Tuning a minibinder against a MobA-like protein

The starting design is a 78-residue helical minibinder set against a MobA-like NTP transferase domain-containing protein from Bacteroidota. All structures and binding effects here are predicted by computation, and none has been measured in a laboratory.

Target sequence: MEKYGVIILGAGNSSRLGQPKQLLMYKGKTLICQMAEEAIAAVGSPVVLVTGANAPQILEKLCGFAIEIVENEQWSEGMGSSISTGMKAIAKHSGLTGVIIMVCDQPFVNAALLQQLIDQQTIAGKGIIASTYDNTAGTPVLFSNTYFDALTALEGQQGAKKILQQSTDDLALVPFPLGALDIDTAEDYQRLLTGQVAN

Starting binder: QSFYDMTPKEFREWVKADFEAAGGPENYKFHVLMIAMYAEAHPDHPDYEQLLDDADEFLEDNGLGEYAAEIREYLANQ

Modelled complex:
């Protein structure tokens, strides 16, 4: 059986007016706990959460989860450093066919979508399976182990976009139209999750 | 008051009015999300199927039919 890991990127900064997005409540759970549960349901282990600005608060919420939590002390440098940090933890696990990279602020990502990425990699035989929305490729995105060195080498503000652009012949897509629906601030996320109507 | 506490009929009328006040289809993303999340919160409501049909009609009438199908697929895979 092919084995996959998940990296959850949870190192983002927060608005001074609200809690960090990853700590907002949805259906009786924080978003970060929901994302961790979906990742575990999809792959079992390893699931690696990369933290940053709010590491102590996040650690408190995840006590008892079967996940690995690593802190990116350089979180302010950007997503590339968080991906690299997560990949260093992934590298300790042998026999992985690939890894899925996801963010903690896409609440419509569920285990079924993550499983679709895995299934599509098996069917298409491609090294990258990305979610597609708004005519772009984005998270959650699956990378086969042939990309592990490139992912580990990411720095600073570099996301995985350069890898995708250089590897278009090895890319397949899974439709995720709800992924086009992004909310820019923790305040807007809070309003949506609580249902507060405007006056 | 929370829109999650509205009945499906109240929500249908409120979300349509709020959508129009927000600029309609040009600012659609928040209202598509509200519809999806309202439906997810009421899966056992006796009017659930009517709620989904009303959402389909509203979204299709406003050129957002692709999201109507996506919401149904999302809810089915919960």
């Amino acid at each position: 059986m092919e084995k996959y890991g998940v990296i959850i990127l949870g190192a983002g900064n927060s608005s001074r007016l609200g809690q960090p997005k990853q700590l907002l409540m949805y259906k009786g759970k924080t978003l970060i706990c929901q994302m961790a549960e979906e990742a575990i349901a999809a792959v079992g282990s390893p699931v690696v959460l990369v933290t940053g600005a709010n590491a102590p608060q996040i650690l408190e919420k995840l006590c008892g989860f079967a996940i690995e939590i690593v802190e990116n002390e350089q979180w302010s440098e950007g997503m590339g450093s968080s991906i690299s940090t997560g990949m260093k933890a992934i590298a300790k696990h042998s026999g992985l066919t690939g890894v899925i990279i996801m963010v903690c602020d896409q609440p419509f990502v569920n285990a079924a979508l993550l499983q679709q990425l895995i299934d599509q990699q098996t069917i298409a035989g491609k090294g990258i399976i990305a979610s597609t929305y708004d005519n772009t490729a984005g998270t959650p995105v699956l990378f086969s182990n042939t990309y592990f060195d490139a992912l580990t080498a990411l720095e600073g503000q570099q996301g995985a976009k350069k890898i995708l652009q250089q590897s278009t012949d090895d890319l397949a897509l899974v439709p995720f139209p709800l992924g086009a629906l992004d909310i820019d601030t923790a305040e807007d996320y809070q309003r949506l999750l609580t249902g507060q109507v405007a006056n | 008051q929370s829109f999650y506490d509205m009945t499906p009929k109240e929500f249908r009328e409120w979300v349509k009015a709020d959508f129009e006040a927000a600029g309609g289809p040009e600012n659609y993303k928040f209202h598509v999300l509200m519809i999806a999340m309202y439906a997810e919160a009421h899966p056992d409501h006796p009017d659930y199927e009517q709620l989904l049909d009303d959402a389909d009609e509203f979204l299709e009438d406003n050129g957002l039919g692709e999201y109507a199908a996506e919401i149904r697929e999302y809810l089915a895979n919960q």

The binder's second helix lays Phe30, Leu33, Ala36 and Met37 across a hydrophobic patch formed by target Phe108, Leu181, Ile183 and Leu192. Its fourth helix reaches target Pro177 and Leu178, while its N-terminal loop meets the target's tail around Gly195. Each mutant is built on the current lead, initially this design, and compared with it. Residues belong to the binder unless marked as the target's.

1. What do Phe3Thr, Met34Trp and Tyr74Glu do together? Prediction: the modelled interaction gets much weaker. In the lead, Phe3 rests on target Gly195 and Val197, Met34 on target Leu192, and Tyr74 on target Phe108 and Leu178. The mutant has no reliable placement, so lost aromatic packing is only a possible cause.

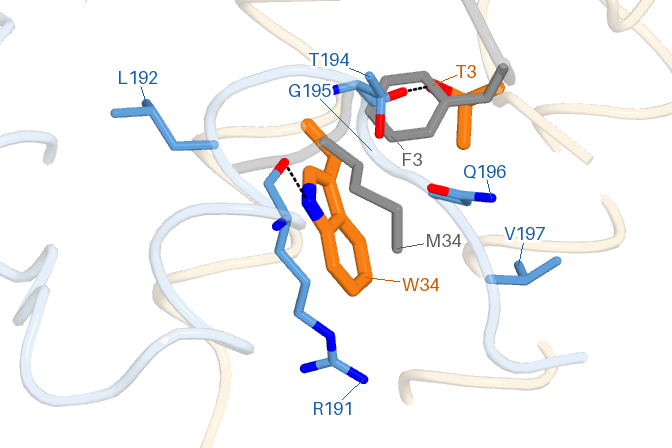
Phe3Thr and Met34Trp near target Leu192, Gly195 and Val197, with old side chains gray, new ones orange and target residues blue. In every panel, a dashed line is a polar contact in that particular model; the text follows the consensus of the predictions, so the two can differ.

2. How does Glu70Arg with Tyr74Glu fare? Prediction: computed affinity is lower. Glu70 originally lies against target Pro177 and Leu178. The new contacts are uncertain, but a carboxylate at 74 probably suits target Phe108 less well than a ring does.

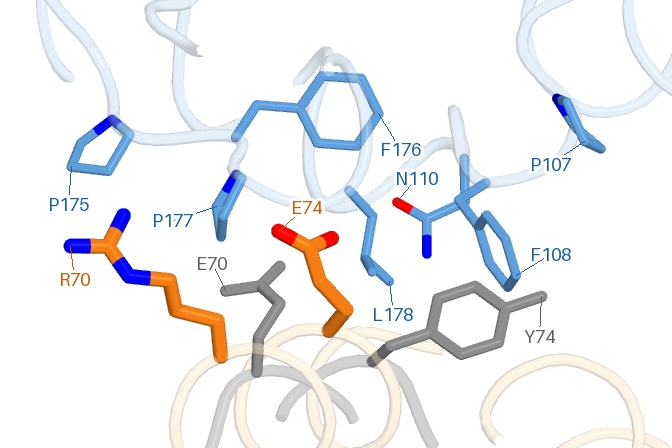
Tyr74Glu and Glu70Arg near target Phe108, Pro177 and Leu178.

3. What about Ala36Ile and Glu40Val? Prediction: the pair is expected to enhance affinity, and this mutant becomes the current lead. Ile36 keeps alanine's contact with target Phe108, plausibly covering more of the ring. Val40 trades a hydrogen bond to target Tyr26 and a salt bridge with target Lys27 for packing against that lysine, while Tyr74 picks up a hydrogen bond to target Tyr26.

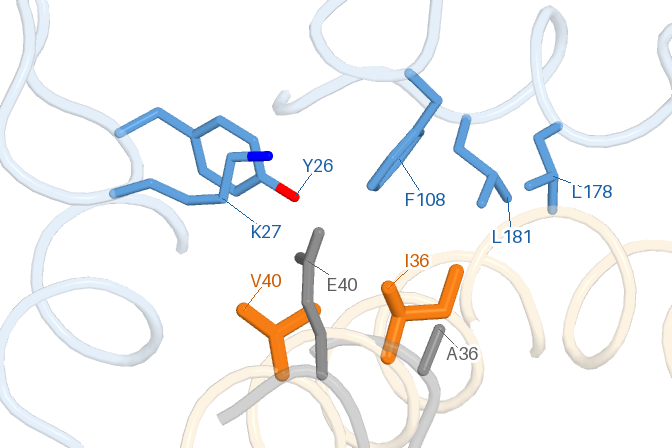
Ala36Ile and Glu40Val beside target Tyr26, Lys27 and Phe108.

4. What follows from Leu33Tyr, Ile36His and Glu66Asn? Prediction: they are expected to reduce affinity sharply. Leu33 and Ile36 both touch target Phe108, whereas Glu66 only grazes target Pro177. No dependable arrangement emerges, perhaps because more polar rings fit the hydrophobic patch poorly.

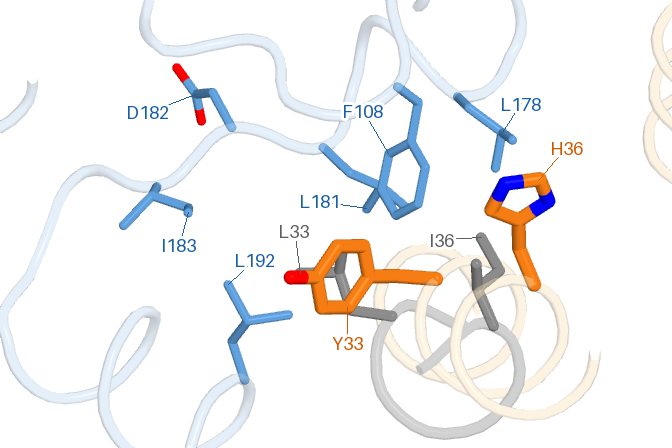
Leu33Tyr and Ile36His near target Phe108, Leu181 and Leu192.

5. How do Ser2Gln, Asp18Ser and Phe30Trp compare? Prediction: modelled binding is far weaker. In the lead, Ser2 hydrogen-bonds to the backbone of target Thr194, Asp18 forms a salt bridge with target Arg191, and Phe30 leans on the same arginine. Any could matter, as the mutant's position is unresolved.

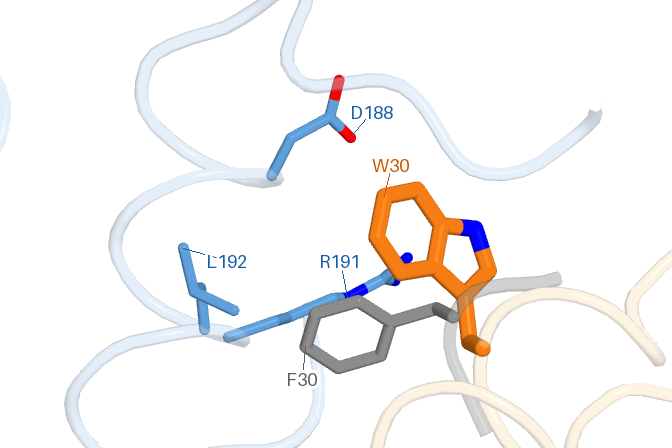
Phe30Trp near target Asp188, Arg191 and Leu192.

6. What does Leu33Met do alone? Prediction: the modelled interaction gets stronger, and the edit is carried forward. Met33 retains leucine's contacts with target Phe108, Leu181 and Leu192 and adds target Asp182 and Ile183. Nearby Met37 also gains packing. A longer, unbranched chain seems to follow this surface more closely.

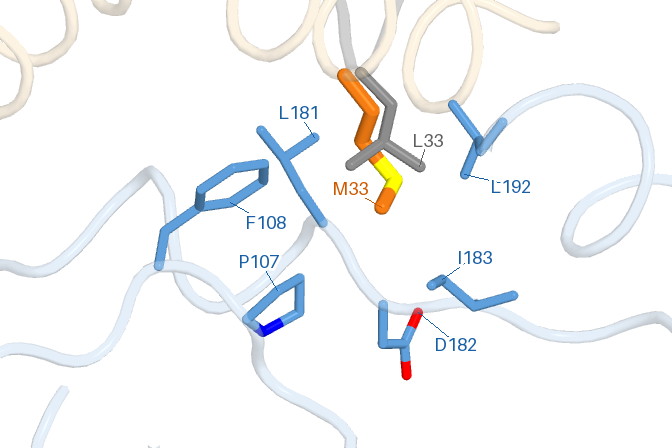
Leu33Met among target Phe108, Leu181, Asp182, Ile183 and Leu192.

7. What happens with Phe3Gly, Tyr28Glu and Glu70Phe? Prediction: computed affinity is much lower. Gly3 loses the backbone hydrogen bond and most of the contact with target Gly195, and Glu28 gives up an already marginal contact. Phe70 keeps target Pro177 but exchanges target Leu178 for Pro175. A floppier N-terminal loop may contribute.

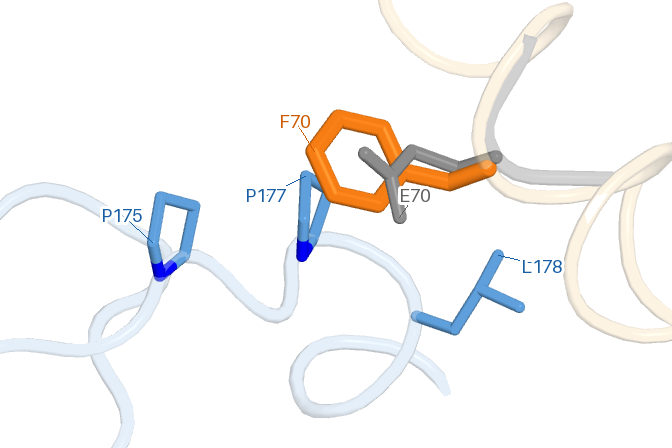
Glu70Phe beside target Pro175, Pro177 and Leu178.

8. And Phe3Tyr, Lys29Arg and Phe30His? Prediction: expected affinity is about the same, so the lead stays. Tyr3 adds hydrogen bonds to the target backbone, and Arg29 preserves lysine's salt bridge with target Asp134. His30 hydrogen-bonds to target Asp188 but stops packing against target Arg191 and Leu192. Gains and losses may cancel.

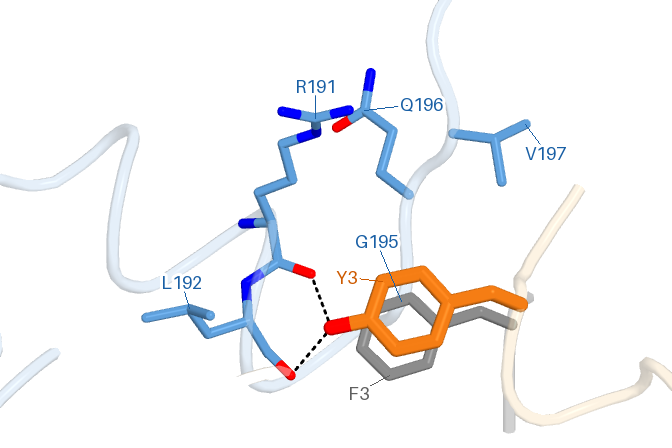
Phe3Tyr near target Arg191, Leu192 and Gly195.

9. What is the effect of Phe3Leu with Tyr67Thr? Prediction: the pair is expected to reduce affinity. Leu3 holds on to target Gly195, though neighboring Ser2 loses its hydrogen bond. Thr67 appears too short to reach target Pro177, Leu178 and Leu181 as tyrosine does.

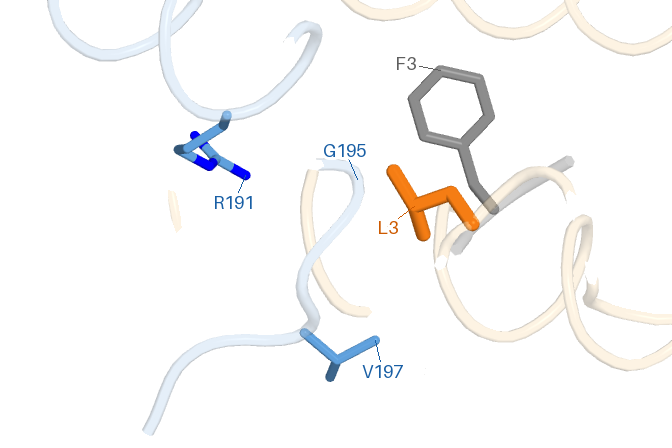
Phe3Leu near target Gly195 and Val197, with the old binder superimposed on the new pose.

10. Where does Met34Ile leave things? Prediction: modelled binding is essentially unchanged, and Met34 stays. Methionine rests against target Leu192, which isoleucine only brushes, suggesting that this contact contributes little.

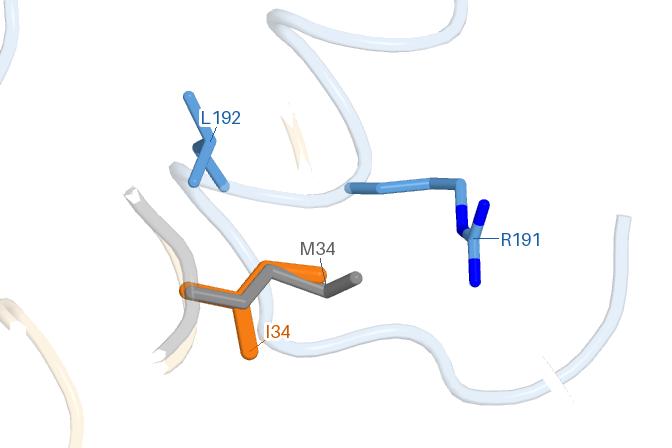
Met34Ile beside target Arg191 and Leu192.

11. What comes of Trp14Lys, Lys29Met and Ile71Met? Prediction: the computed interaction weakens greatly. Lys14 still touches target Val197, and position 71 has little contact to lose. Uncharged Met29 forfeits the salt bridge with target Asp134 and a hydrogen bond to the backbone of target Ala180, a plausible cause that is not tested alone.

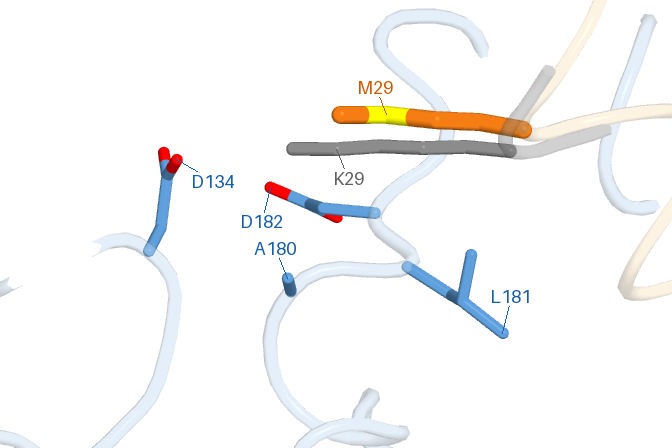
Lys29Met near target Asp134, Ala180 and Leu181.

12. What if Val40Glu restores the starting residue? Prediction: expected affinity holds level, and Val40 is retained. Glu40 regains its bonds to target Tyr26 and Lys27, while Tyr74 and Gln78 lose theirs to those residues. This apparent trade hints that Ile36 supplies the gain in mutant 3.

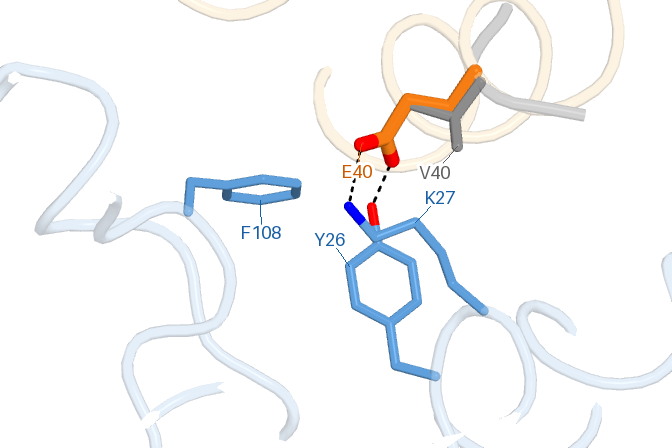
Val40Glu beside target Tyr26 and Lys27.

13. How do Phe3Tyr, Glu70Leu and Ile71Tyr fare? Prediction: computed affinity is much higher, making this the current lead. The pose shifts, with Tyr3 leaving target Gly195 to pack against target Leu24 and Leu192 and hydrogen-bond to the backbone of target Met25. Gln1, Ser2 and Tyr3 pair their backbones with the target's tail. Leu70 keeps glutamate's partners, target Pro177 and Leu178, and probably suits their nonpolar character better, while position 71 remains peripheral. Tyr3 also appears in mutant 8 without a net gain, so no single edit takes the credit.

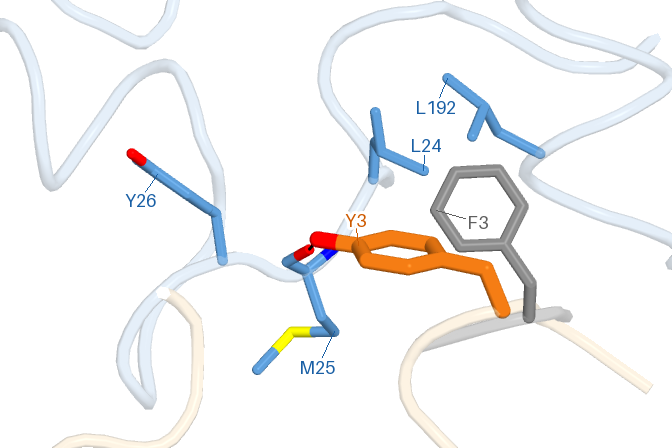
Phe3Tyr near target Leu24, Met25 and Leu192, with the old binder superimposed on the new pose.

14. What do Ser2Tyr, Trp14Asp and Tyr74Lys change? Prediction: they are expected to weaken binding substantially. In the lead, Ser2 bonds to the target backbone, Trp14 covers target Arg191 and Leu192, and Tyr74 meets target Phe108 and Leu178. The mutant cannot be placed reliably, but swapping both rings for charges probably sacrifices packing.

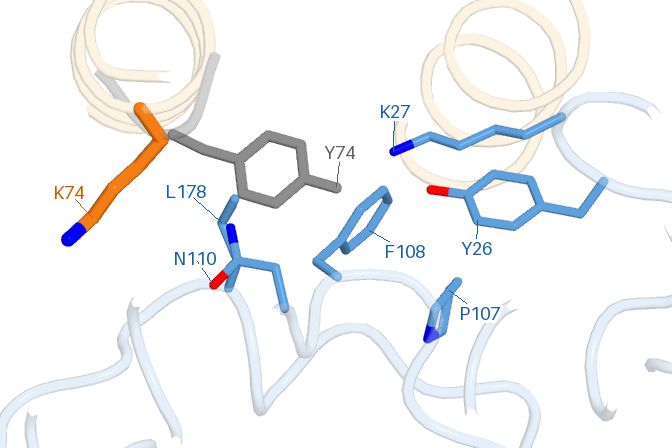
Tyr74Lys near target Lys27, Phe108 and Leu178, with the mutant superimposed on the earlier design's pose.

15. What about Ser2Trp, Tyr71Met and Tyr74Asp? Prediction: modelled affinity falls steeply. Trp2 lies along the target's tail, but the first three residues lose their backbone pairing with it. Met71 makes no lasting contact, and Asp74 keeps only target Leu178. Either the lost pairing or the missing ring at 74 could be responsible.

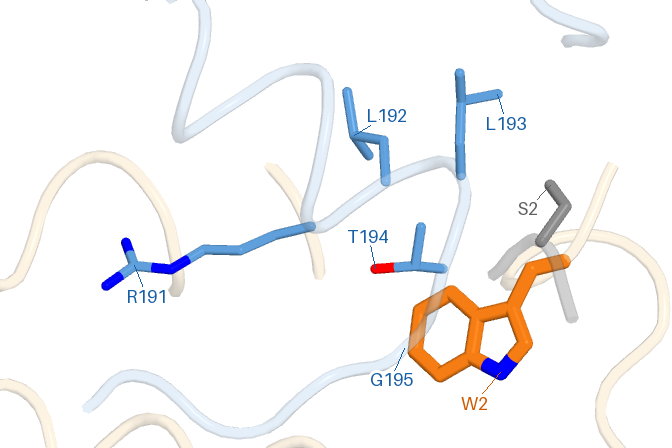
Ser2Trp along target Leu192, Leu193, Thr194 and Gly195.

16. What does Phe30Ser do by itself? Prediction: the modelled interaction gets much weaker. Ser30 hydrogen-bonds to target Asp188 and still touches target Arg191, but no longer reaches target Leu192. Gln1 and Ser2 also lose backbone bonds. The new polar contact apparently cannot replace a ring's bulk.

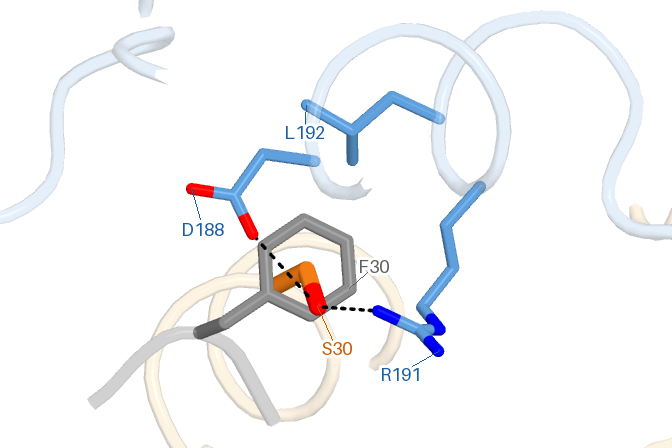
Phe30Ser beside target Asp188, Arg191 and Leu192.

17. How do Trp14Val, Lys29Arg and Ile36Trp compare? Prediction: expected affinity is far lower, with no trustworthy pose. Valine may be too small to cover target Arg191 and Leu192 as Trp14 does, and Trp36 may crowd target Phe108. Arg29 seems a less likely cause, since it keeps the salt bridge in mutant 8.

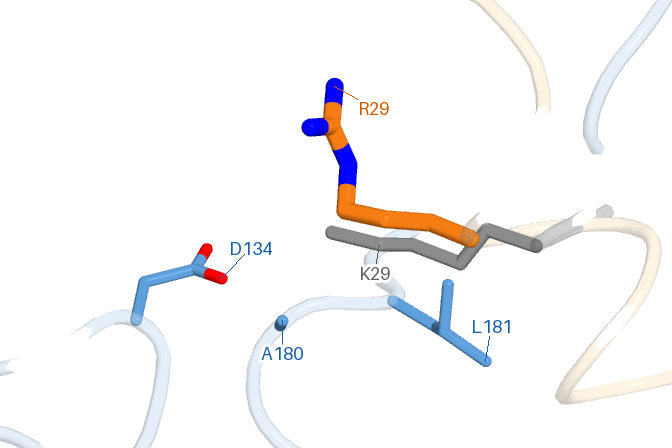
Lys29Arg near target Asp134, Ala180 and Leu181.

18. What results from Tyr4Phe and Leu70Phe? Prediction: the pair is expected to reduce affinity greatly. Without the hydroxyl, residue 4 loses its hydrogen bond to the backbone of target Gly28. The pose shifts, taking it from target Met25 and Tyr26 to target Thr194 and Gly195. Phe70 keeps leucine's contacts and adds target Pro175, so its contacts do not explain the drop, though it may share the blame.

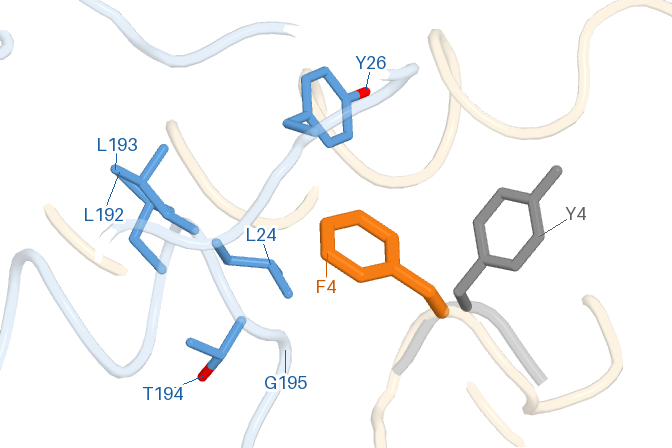
Tyr4Phe near target Tyr26, Thr194 and Gly195, with the old binder superimposed on the new pose.

The best design overall is mutant 13, with much higher predicted affinity than the start and a confidently modelled interface. It carries Phe3Tyr, Leu33Met, Ala36Ile, Glu40Val, Glu70Leu and Ile71Tyr.

Final binder: QSYYDMTPKEFREWVKADFEAAGGPENYKFHVMMIIMYAVAHPDHPDYEQLLDDADEFLEDNGLGEYAALYREYLANQ

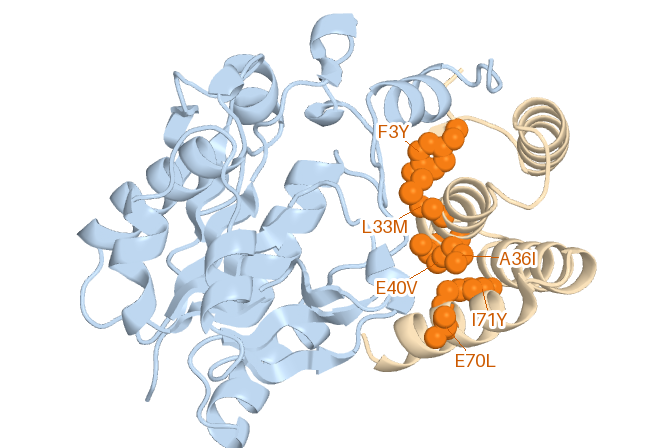
The final complex, with the target pale blue, the binder pale orange and side chains that differ from the start as orange spheres.

For this target, the predictions favor a closely fitted hydrophobic face on the binder's second helix: flexible Met33 against target Leu181 and Ile183, medium-sized Ile36 on target Phe108, and the Phe30 ring against target Arg191 and Leu192. Single edits support positions 30 and 33, while the case for the other key positions rests on combinations.

Around that core, the favored pattern is aromatic residues at 14, 67 and 74, leucine at 70, and a positive charge at 29 facing target Asp134. At the N-terminus, Tyr3 and Tyr4 hydrogen-bond to the target loop around Met25, while the first three residues pair with the backbone of the target's tail. Positions 34 and 40 tolerate the alternatives tested singly.

The predictions argue most clearly against shrinking residue 30 to serine. Less directly, they disfavor a charge at 14 or 74, rings at 33, 36 or 70, and edits that disturb the N-terminal backbone pairing.